The target is a DUF3006 domain-containing protein from Eubacteriales.

Target sequence: MKQRAIVDRFEGEFIILECDDGKYIKINRANAPAMVGEGMVVWYEDDRILSIDEAETARQEYDLQKRFERLLGRRNLM

Starting nanobody, numbered sequentially along the chain: QVQLVESGGGLVQPGGSLRLSCVDSRSFLRRNAVNWYRQAPGKERELVAALISRGNDLYADSVKGRFTISRDNAKNTVYLQMRDLKPEDTAVYYCNLFSRRSGEELPWGQGTQVTVSS

Backbone model:
């Protein structure tokens, strides 16, 4: 059953994922889409990253950007 | 448990440059959004820069074009490169983390003093 994780970092040939429970998993870069990058939300199963969850990745980044825009005192009320 | 250590401050003349560093003793910097604040005497702490993800960085208008935030994940270090410094940039600078998972701000460090004086 596929599970969601966040790409934590790259270590040599390996991609390190942080799972929702806080545990870390290593996946070989050969078993992942080429476009996988740090901070991306991904779906994985077994020893393979199946896909990037682009919508959830964008949503998390938007929420953070919105928060920091407010902290900067910006008049953009989005 | 998370402890951030800021360094790289000092006394510099107007127009000068400094690079501040923020080191996370527990390696939490890799997945959290990182930000820099500053606090001048008698003023409120204000956000200066934020790094949300690679290529997604934000700046206060007063420092845009002069300051650059960056990250070196291999060293668990975040930098604030400051150029064309002005007396108005004089403050104690703090780095801080915003946890993507919990939504909490993490504990503040002691900061590093930047003084811009002719």
């Amino acid at each position: 059953m596929k599970q969601r994780a966040i790409v934590d970092r790259f270590e040599g040939e390996f991609i390190i994922l942080e799972c929702d429970d806080g545990k870390y998993i290593k996946i070989n870069r050969a078993n992942a889409p080429a476009m996988v990058g740090e901070g991306m939300v991904v779906w994985y199963e077994d020893d393979r990253i199946l896909s990037i969850d682009e919508a959830e990745t964008a949503r998390q980044e938007y929420d953070l950007q919105k928060r920091f825009e407010r902290l900067l005192g910006r008049r953009n009320l989005m | 448990q998370v402890q951030l250590v800021e360094s790289g401050g000092g006394l510099v003349q107007p127009g000068g440059s400094l690079r501040l560093s923020c080191v996370d003793s527990r390696s939490f910097l890799r997945r959290n959004a990182v930000n820099w604040y500053r606090q001048a005497p008698g003023k409120e702490r204000e956000l200066v820069a934020a790094l949300i993800s690679r290529g997604n960085d934000l700046y206060a208008d007063s420092v845009k074009g002069r300051f650059t935030i960056s990250r070196d994940n291999a060293k668990n270090t975040v930098y604030l490169q400051m150029r064309d410094l002005k007396p108005e940039d004089t403050a104690v600078y703090y780095c801080n983390l915003f946890s993507r998972r919990s939504g909490e701000e993490l504990p503040w460090g002691q900061g590093t003093q930047v003084t811009v004086s002719s």

All structures and binding effects here are computed predictions, not measurements.

Round 1 swaps the binder's Ile52 to Asn and Leu58 to Ile, both in CDR2. The variant is predicted to bind more weakly. Originally both side chains lie against Gln65 and Phe68 on a target helix, and Ile52 also reaches Glu61 and Leu64. The variant cannot be placed reliably, so its contacts are unknown, though polar Asn would probably cover this greasy patch poorly. The starting sequence remains the working design.

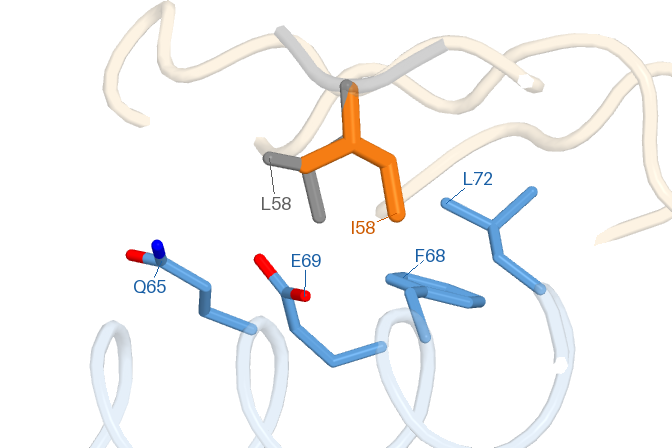
Leu58 to Ile, overlaid on the earlier pose near target Gln65 and Phe68, with the old side chain gray, the new one orange and target residues blue. Here and below, any dashes link polar atoms that lie close in one sampled model; the text goes by what most predictions agree on, which may be fewer bonds.

Round 2 changes Ser53 to Gly and Leu58 to Phe, and computed binding goes down sharply. Gly lacks the hydroxyl that Ser53 offers to target Glu61, and Phe may be too bulky for the place beside target Phe68. With the pose again uncertain, both explanations are tentative. Neither swap is kept.

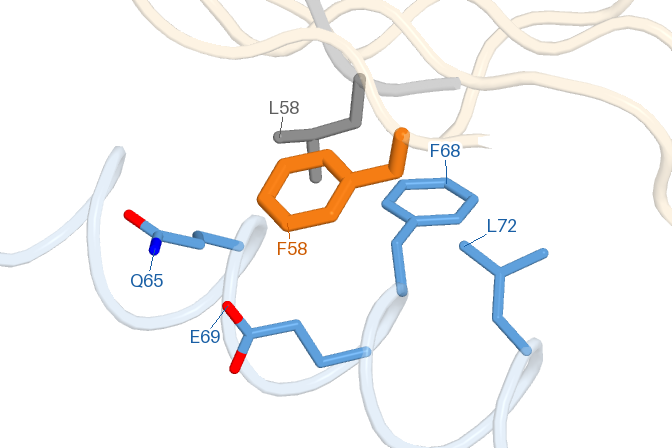
Leu58 to Phe, with target Gln65, Phe68, Glu69 and Leu72.

Round 3 turns to CDR1, with Arg31 to Ser and Ala33 to Pro. Computed binding goes up. Arg31 forms a salt bridge with target Glu18, whereas the short Ser sits against target Asp8 and hydrogen-bonds to it. Pro33 keeps alanine's contact with target Phe68 and adds Leu64, and its ring may also steady the loop. Elsewhere, binder Asn56 gains a hydrogen bond to target Glu61, while Asn73 and Gly103 lose theirs to the target. The credit cannot be divided, and both swaps enter the working design.

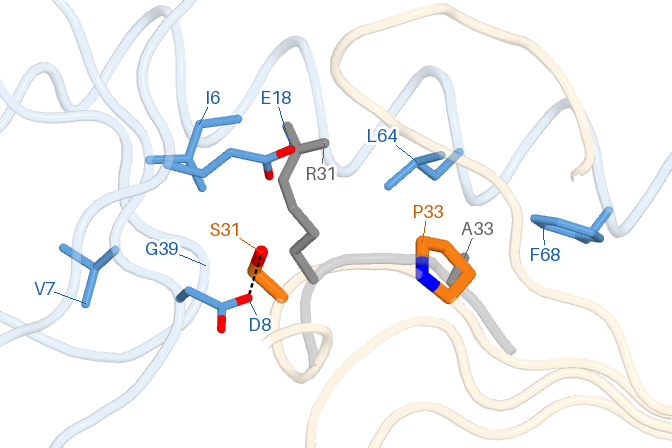
Arg31 to Ser and Ala33 to Pro, with target Asp8, Glu18, Leu64 and Phe68.

In round 4, Phe28 to Ile and Arg54 to Val leave computed binding about the same. Position 28 in CDR1 trades contact with target Arg9 for Tyr24. In CDR2, Val54 gives up the salt bridge to target Glu38 and finds no lasting partner. Either that bridge matters little or the two effects cancel. The working design stays as it is.

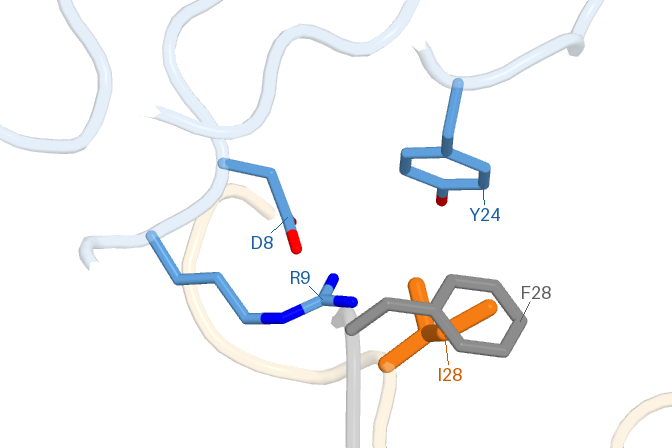
Phe28 to Ile, with target Asp8, Arg9 and Tyr24.

Round 5 pairs Ile52 to Tyr with Arg101 to Lys in CDR3, and the result is predicted to bind more weakly. Tyr52 meets the same target helix residues as Ile. Lys101 preserves the salt bridge to target Glu18 but no longer lies along Asp20. Binder Ser53 and Asn56 also lose their hydrogen bonds to the target, perhaps because the larger ring displaces CDR2. The pair is dropped.

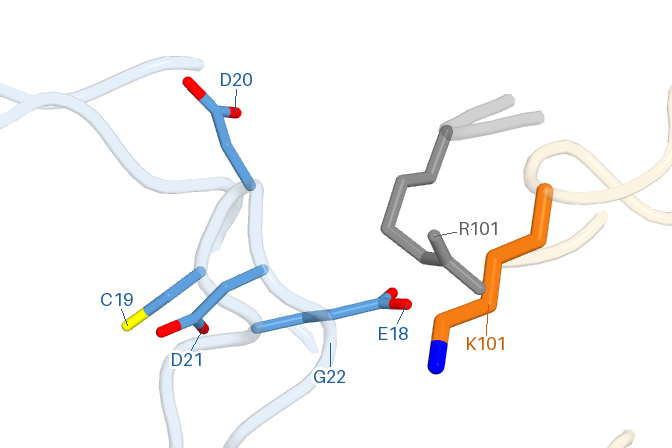
Arg101 to Lys, with target Glu18, Asp20 and Gly22.

With Phe28 to Leu and Ser31 to Thr in round 6, computed binding goes down. Leu28 leaves target Arg9 and only grazes Tyr24. Thr31 touches target Asp8, Glu38 and Gly39 but lacks serine's hydrogen bond to Asp8. Its extra methyl group may be awkward so close to the target strand. Ser31 and Phe28 stay.

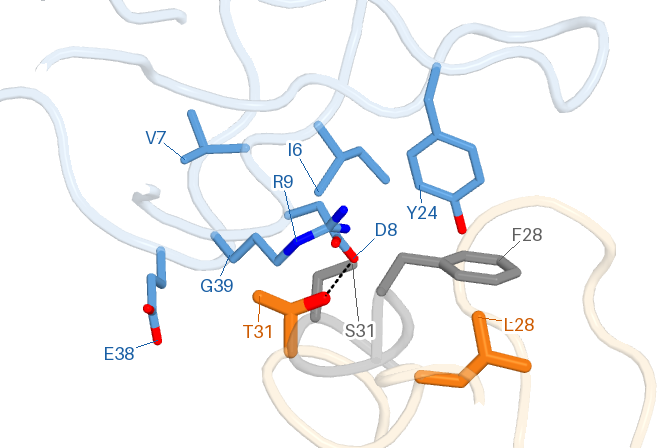
Ser31 to Thr and Phe28 to Leu, with target Asp8, Arg9, Tyr24 and Glu38.

Round 7 tries Ser31 to Gly and Arg101 to Met. Predicted binding is essentially unchanged. Gly31 hydrogen-bonds to target Asp8 through its backbone, so a hydroxyl may be dispensable there. Met101 gives up the salt bridge to target Glu18 but stretches along Ala5, Ile6, Glu18, Cys19 and Asp20. Binder Arg30 and Asn32 also gain polar contacts. A long neutral chain seems tolerable at 101, at least in this combination, but neither swap is carried forward.

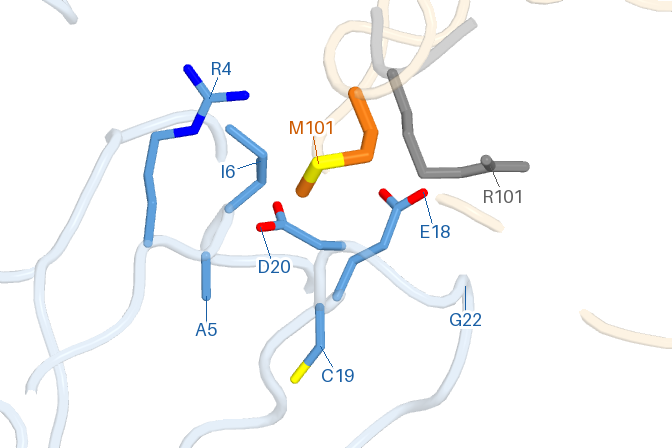
Arg101 to Met, with target Ala5, Ile6, Glu18, Cys19 and Asp20.

Round 8 brings Asn56 to Lys in CDR2 and Phe98 to Asp in CDR3, giving a variant predicted to bind much more weakly. Lys56 replaces hydrogen bonds to target Glu61 and Gln65 with a salt bridge to Glu61. Phe98 covers target Leu64, Arg67 and Phe68, while Asp reaches only Phe68. Putting a short, charged group on a largely hydrophobic helix face is the likelier cost. Both swaps are discarded.

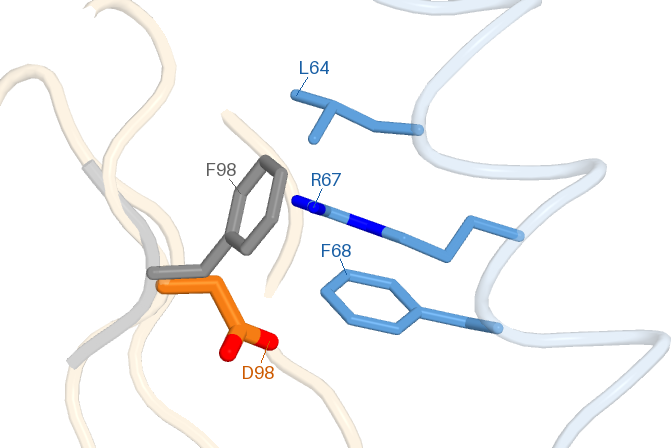
Phe98 to Asp, with target Leu64, Arg67 and Phe68.

Round 9 takes Phe28 to Asp and Asn32 to Gly. Computed binding drops. Asp28 loses the ring's contact with target Arg9 and just brushes Tyr24, and Gly32 loses asparagine's faint touch on target Glu18. Binder Ser31 no longer hydrogen-bonds to target Asp8, and Arg100 leaves target Leu64. A more flexible CDR1 could account for some of this. The working design is unchanged.

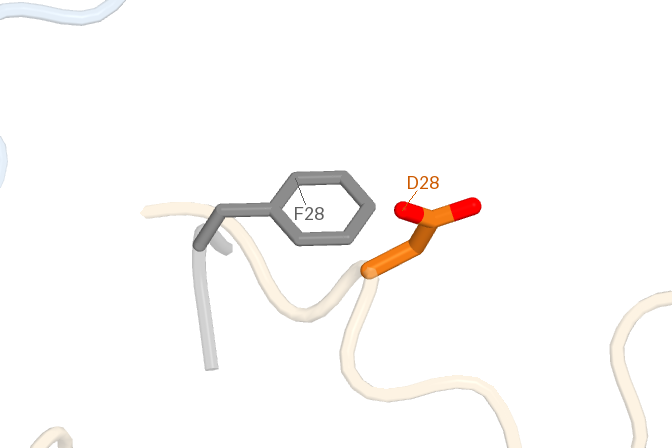
Phe28 to Asp, with the old binder overlaid on the new pose and no target residue near enough to draw.

In round 10, Asn35 to Asp and Arg101 to Glu send computed binding far down. Position 35, at the end of CDR1, still touches target Phe68 but now holds a charge against the ring. Glu101 puts a negative charge close to target Glu18, where Arg makes a salt bridge. A new hydrogen bond to the backbone of target Gly22 apparently cannot offset the likely repulsion. Neither acid is kept.

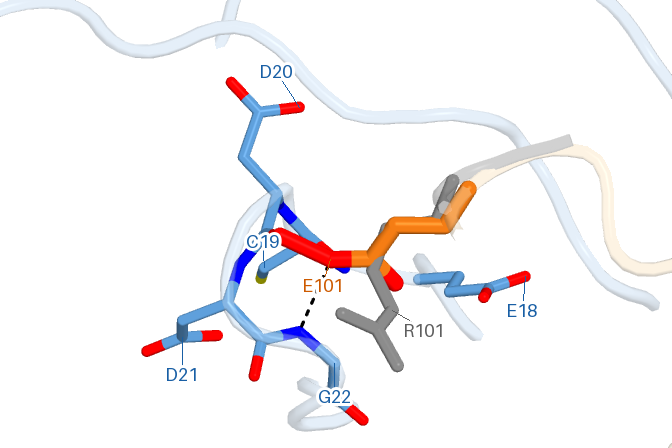
Arg101 to Glu, with target Glu18, Asp20 and Gly22.

Round 11 swaps Ser27 to Trp and Leu29 to Ser in CDR1. This variant is predicted to bind much more tightly. Both old residues only skim the target. Trp27 now rests against target Arg9 and Tyr24, where a broad ring suits both a guanidinium group and an aromatic neighbor. Ser29 hydrogen-bonds to target Asp8, which Leu's side chain cannot do. Binder Arg30 also gains a salt bridge to target Glu38, and Asn32 a hydrogen bond to Glu18, suggesting that the whole loop seats better. Both swaps join the working design.

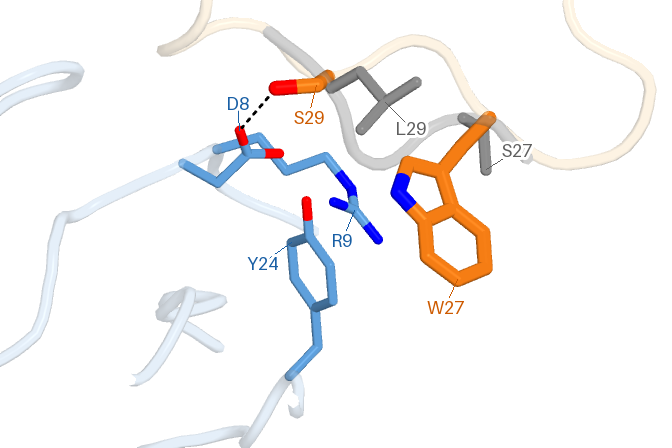
Ser27 to Trp and Leu29 to Ser, with target Asp8, Arg9 and Tyr24.

Round 12 makes Ser102 to Thr and Glu105 to Asp in CDR3, and computed binding goes up. Neither residue at 102 holds a steady target contact, and both acids at 105 form a salt bridge with target Arg67. The only addition is binder Arg100 touching target Gly39, so the contacts do little to explain the gain. The pair is carried forward.

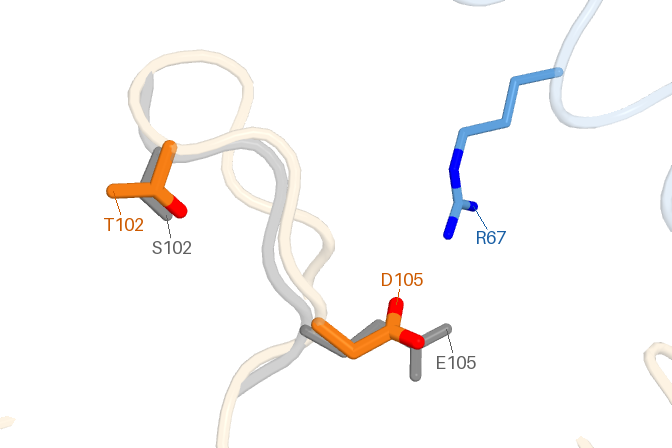
Glu105 to Asp and Ser102 to Thr, with target Arg67.

Round 13 combines Ser31 to Thr with Phe98 to Tyr. Weaker binding is predicted. Thr31 keeps a hydrogen bond to target Asp8 and touches Glu38 and Gly39, but loses the bond that Ser31 makes through its backbone. Tyr98 covers the same target residues as Phe. As in round 6, Thr may crowd the strand, although a cost from the tyrosine hydroxyl cannot be excluded. Both are set aside.

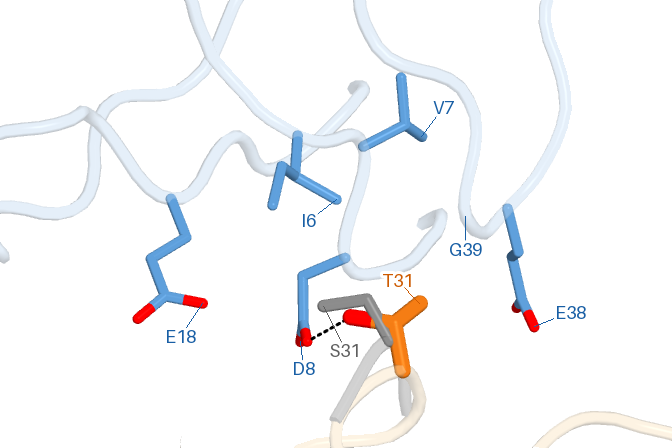
Ser31 to Thr, with target Asp8, Glu38 and Gly39.

For round 14 the swaps are Pro33 to Arg and, in CDR2, Tyr59 to Val. Computed binding falls steeply. Arg33 still touches target Leu64 but loses Phe68, and a long, charged chain seems a poor substitute for a compact ring there. Val59 trades slight contact with target Leu72 for a backbone hydrogen bond to Arg74. Binder Asn32 also loses its bond to target Glu18. The working design stands.

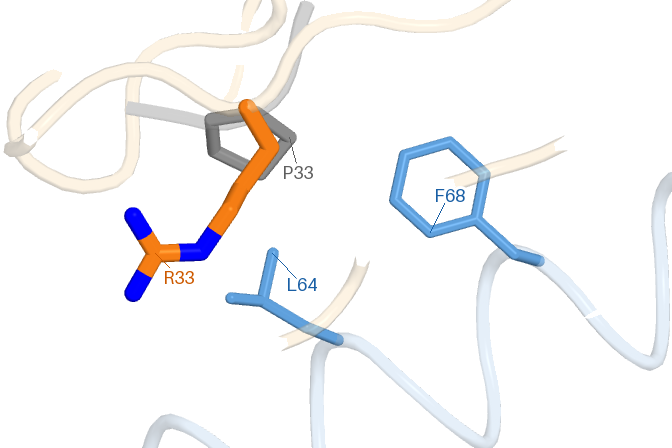
Pro33 to Arg, with target Leu64 and Phe68.

Round 15 changes Arg30 to His and Asp105 to Thr, and the variant is predicted to bind more weakly. His30 retains the backbone hydrogen bond to target Asp8 and the contact with Arg9, but not the salt bridge to Glu38. Neutral Thr105 lets go of target Arg67. Each swap removes a charge pairing, so either could be responsible, and neither is retained.

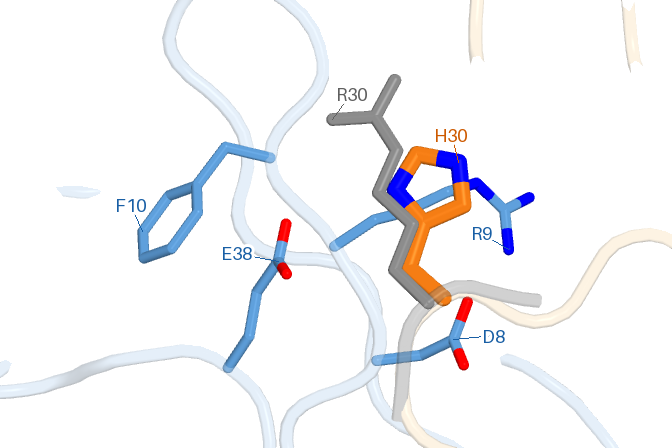
Arg30 to His, with target Asp8, Arg9 and Glu38.

Round 16 restores starting residues with Trp27 to Ser and Ser31 to Arg. Computed binding goes down by a wide margin. Ser27 loses target Tyr24 and hardly reaches Arg9. Arg31 makes salt bridges with target Asp8 and Glu18, but serine's hydrogen bonds to Asp8 disappear, as does binder Asn32's bond to Glu18. The new charge pairs do not rescue the variant, which fits a preference for a large ring at 27 and a small residue at 31. Trp27 and Ser31 remain.

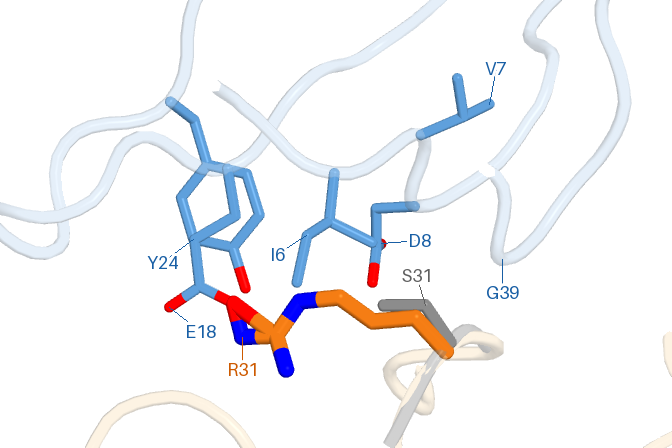
Ser31 to Arg, with target Ile6, Asp8 and Glu18.

In round 17, Asn32 to Tyr and Asn35 to Ser lower computed binding. Tyr32 keeps the hydrogen bond to target Glu18 and leans against it, while the shorter Ser35 nearly loses target Phe68. Binder Arg100 shifts from target Gly39 to a salt bridge with Glu61. Thinner cover over Phe68 or this rearrangement may be the cost. The swaps are not adopted.

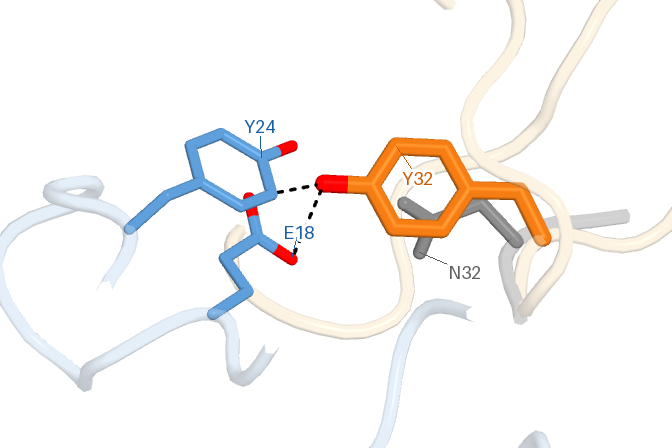
Asn32 to Tyr, with target Glu18 and Tyr24.

Round 18 tries Ala50 to Met in CDR2 and Arg101 to Asn. The predicted binding is much weaker. Met50 touches target Phe68 as Ala does, but binder Pro33 and Asn35 lose that ring, suggesting that the added bulk pushes them off. Asn101 replaces the salt bridge to target Glu18 with hydrogen bonds to Glu18 and the Cys19 backbone, and no longer reaches Asp21 or Gly22. Since neutral Met was tolerated at 101, lost length may matter more than lost charge. Both swaps are dropped.

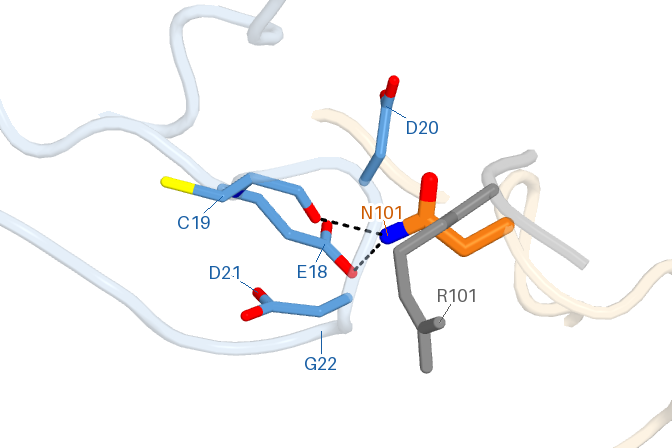
Arg101 to Asn, with target Glu18, Cys19, Asp20 and Gly22.

The best design overall is the one from round 12, carrying Ser27 to Trp, Leu29 to Ser, Arg31 to Ser, Ala33 to Pro, Ser102 to Thr and Glu105 to Asp. It is predicted to bind much more tightly than the start, with a confidently modelled interface.

Final sequence: QVQLVESGGGLVQPGGSLRLSCVDSRWFSRSNPVNWYRQAPGKERELVAALISRGNDLYADSVKGRFTISRDNAKNTVYLQMRDLKPEDTAVYYCNLFSRRTGEDLPWGQGTQVTVSS

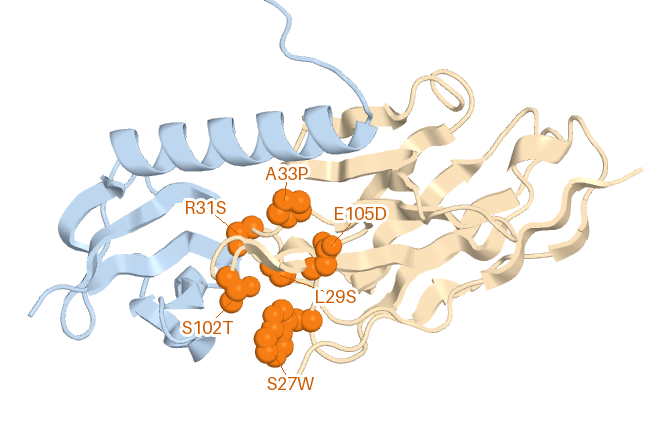
The whole final complex, with the target pale blue, the binder pale orange and the side chains that differ from the start as orange spheres.

The predictions favor a binder that holds both the target's strands and its helix, although paired swaps make each individual preference an inference. On the strands, they favor a large aromatic at binder position 27 against target Arg9 and Tyr24, and small residues at 29 and 31 that hydrogen-bond to target Asp8. Binder Arg30 pairs with target Glu38, and Asn32 bonds to Glu18. Position 101 appears to need a long side chain beside target Glu18 and Asp20, with Arg retained and Met tolerated.

On the helix, the predictions favor close, uncharged cover for target Leu64, Phe68, Leu71 and Leu72, supplied by binder Pro33, Asn35, Ala50, Ile52, Leu58, Phe98 and framework Leu47. An acid at binder position 105 pairs with target Arg67 alongside. The features to avoid are charges against target Phe68, an acid facing target Glu18, extra bulk at binder positions 50, 52 and 58, and anything larger than Ser at 31.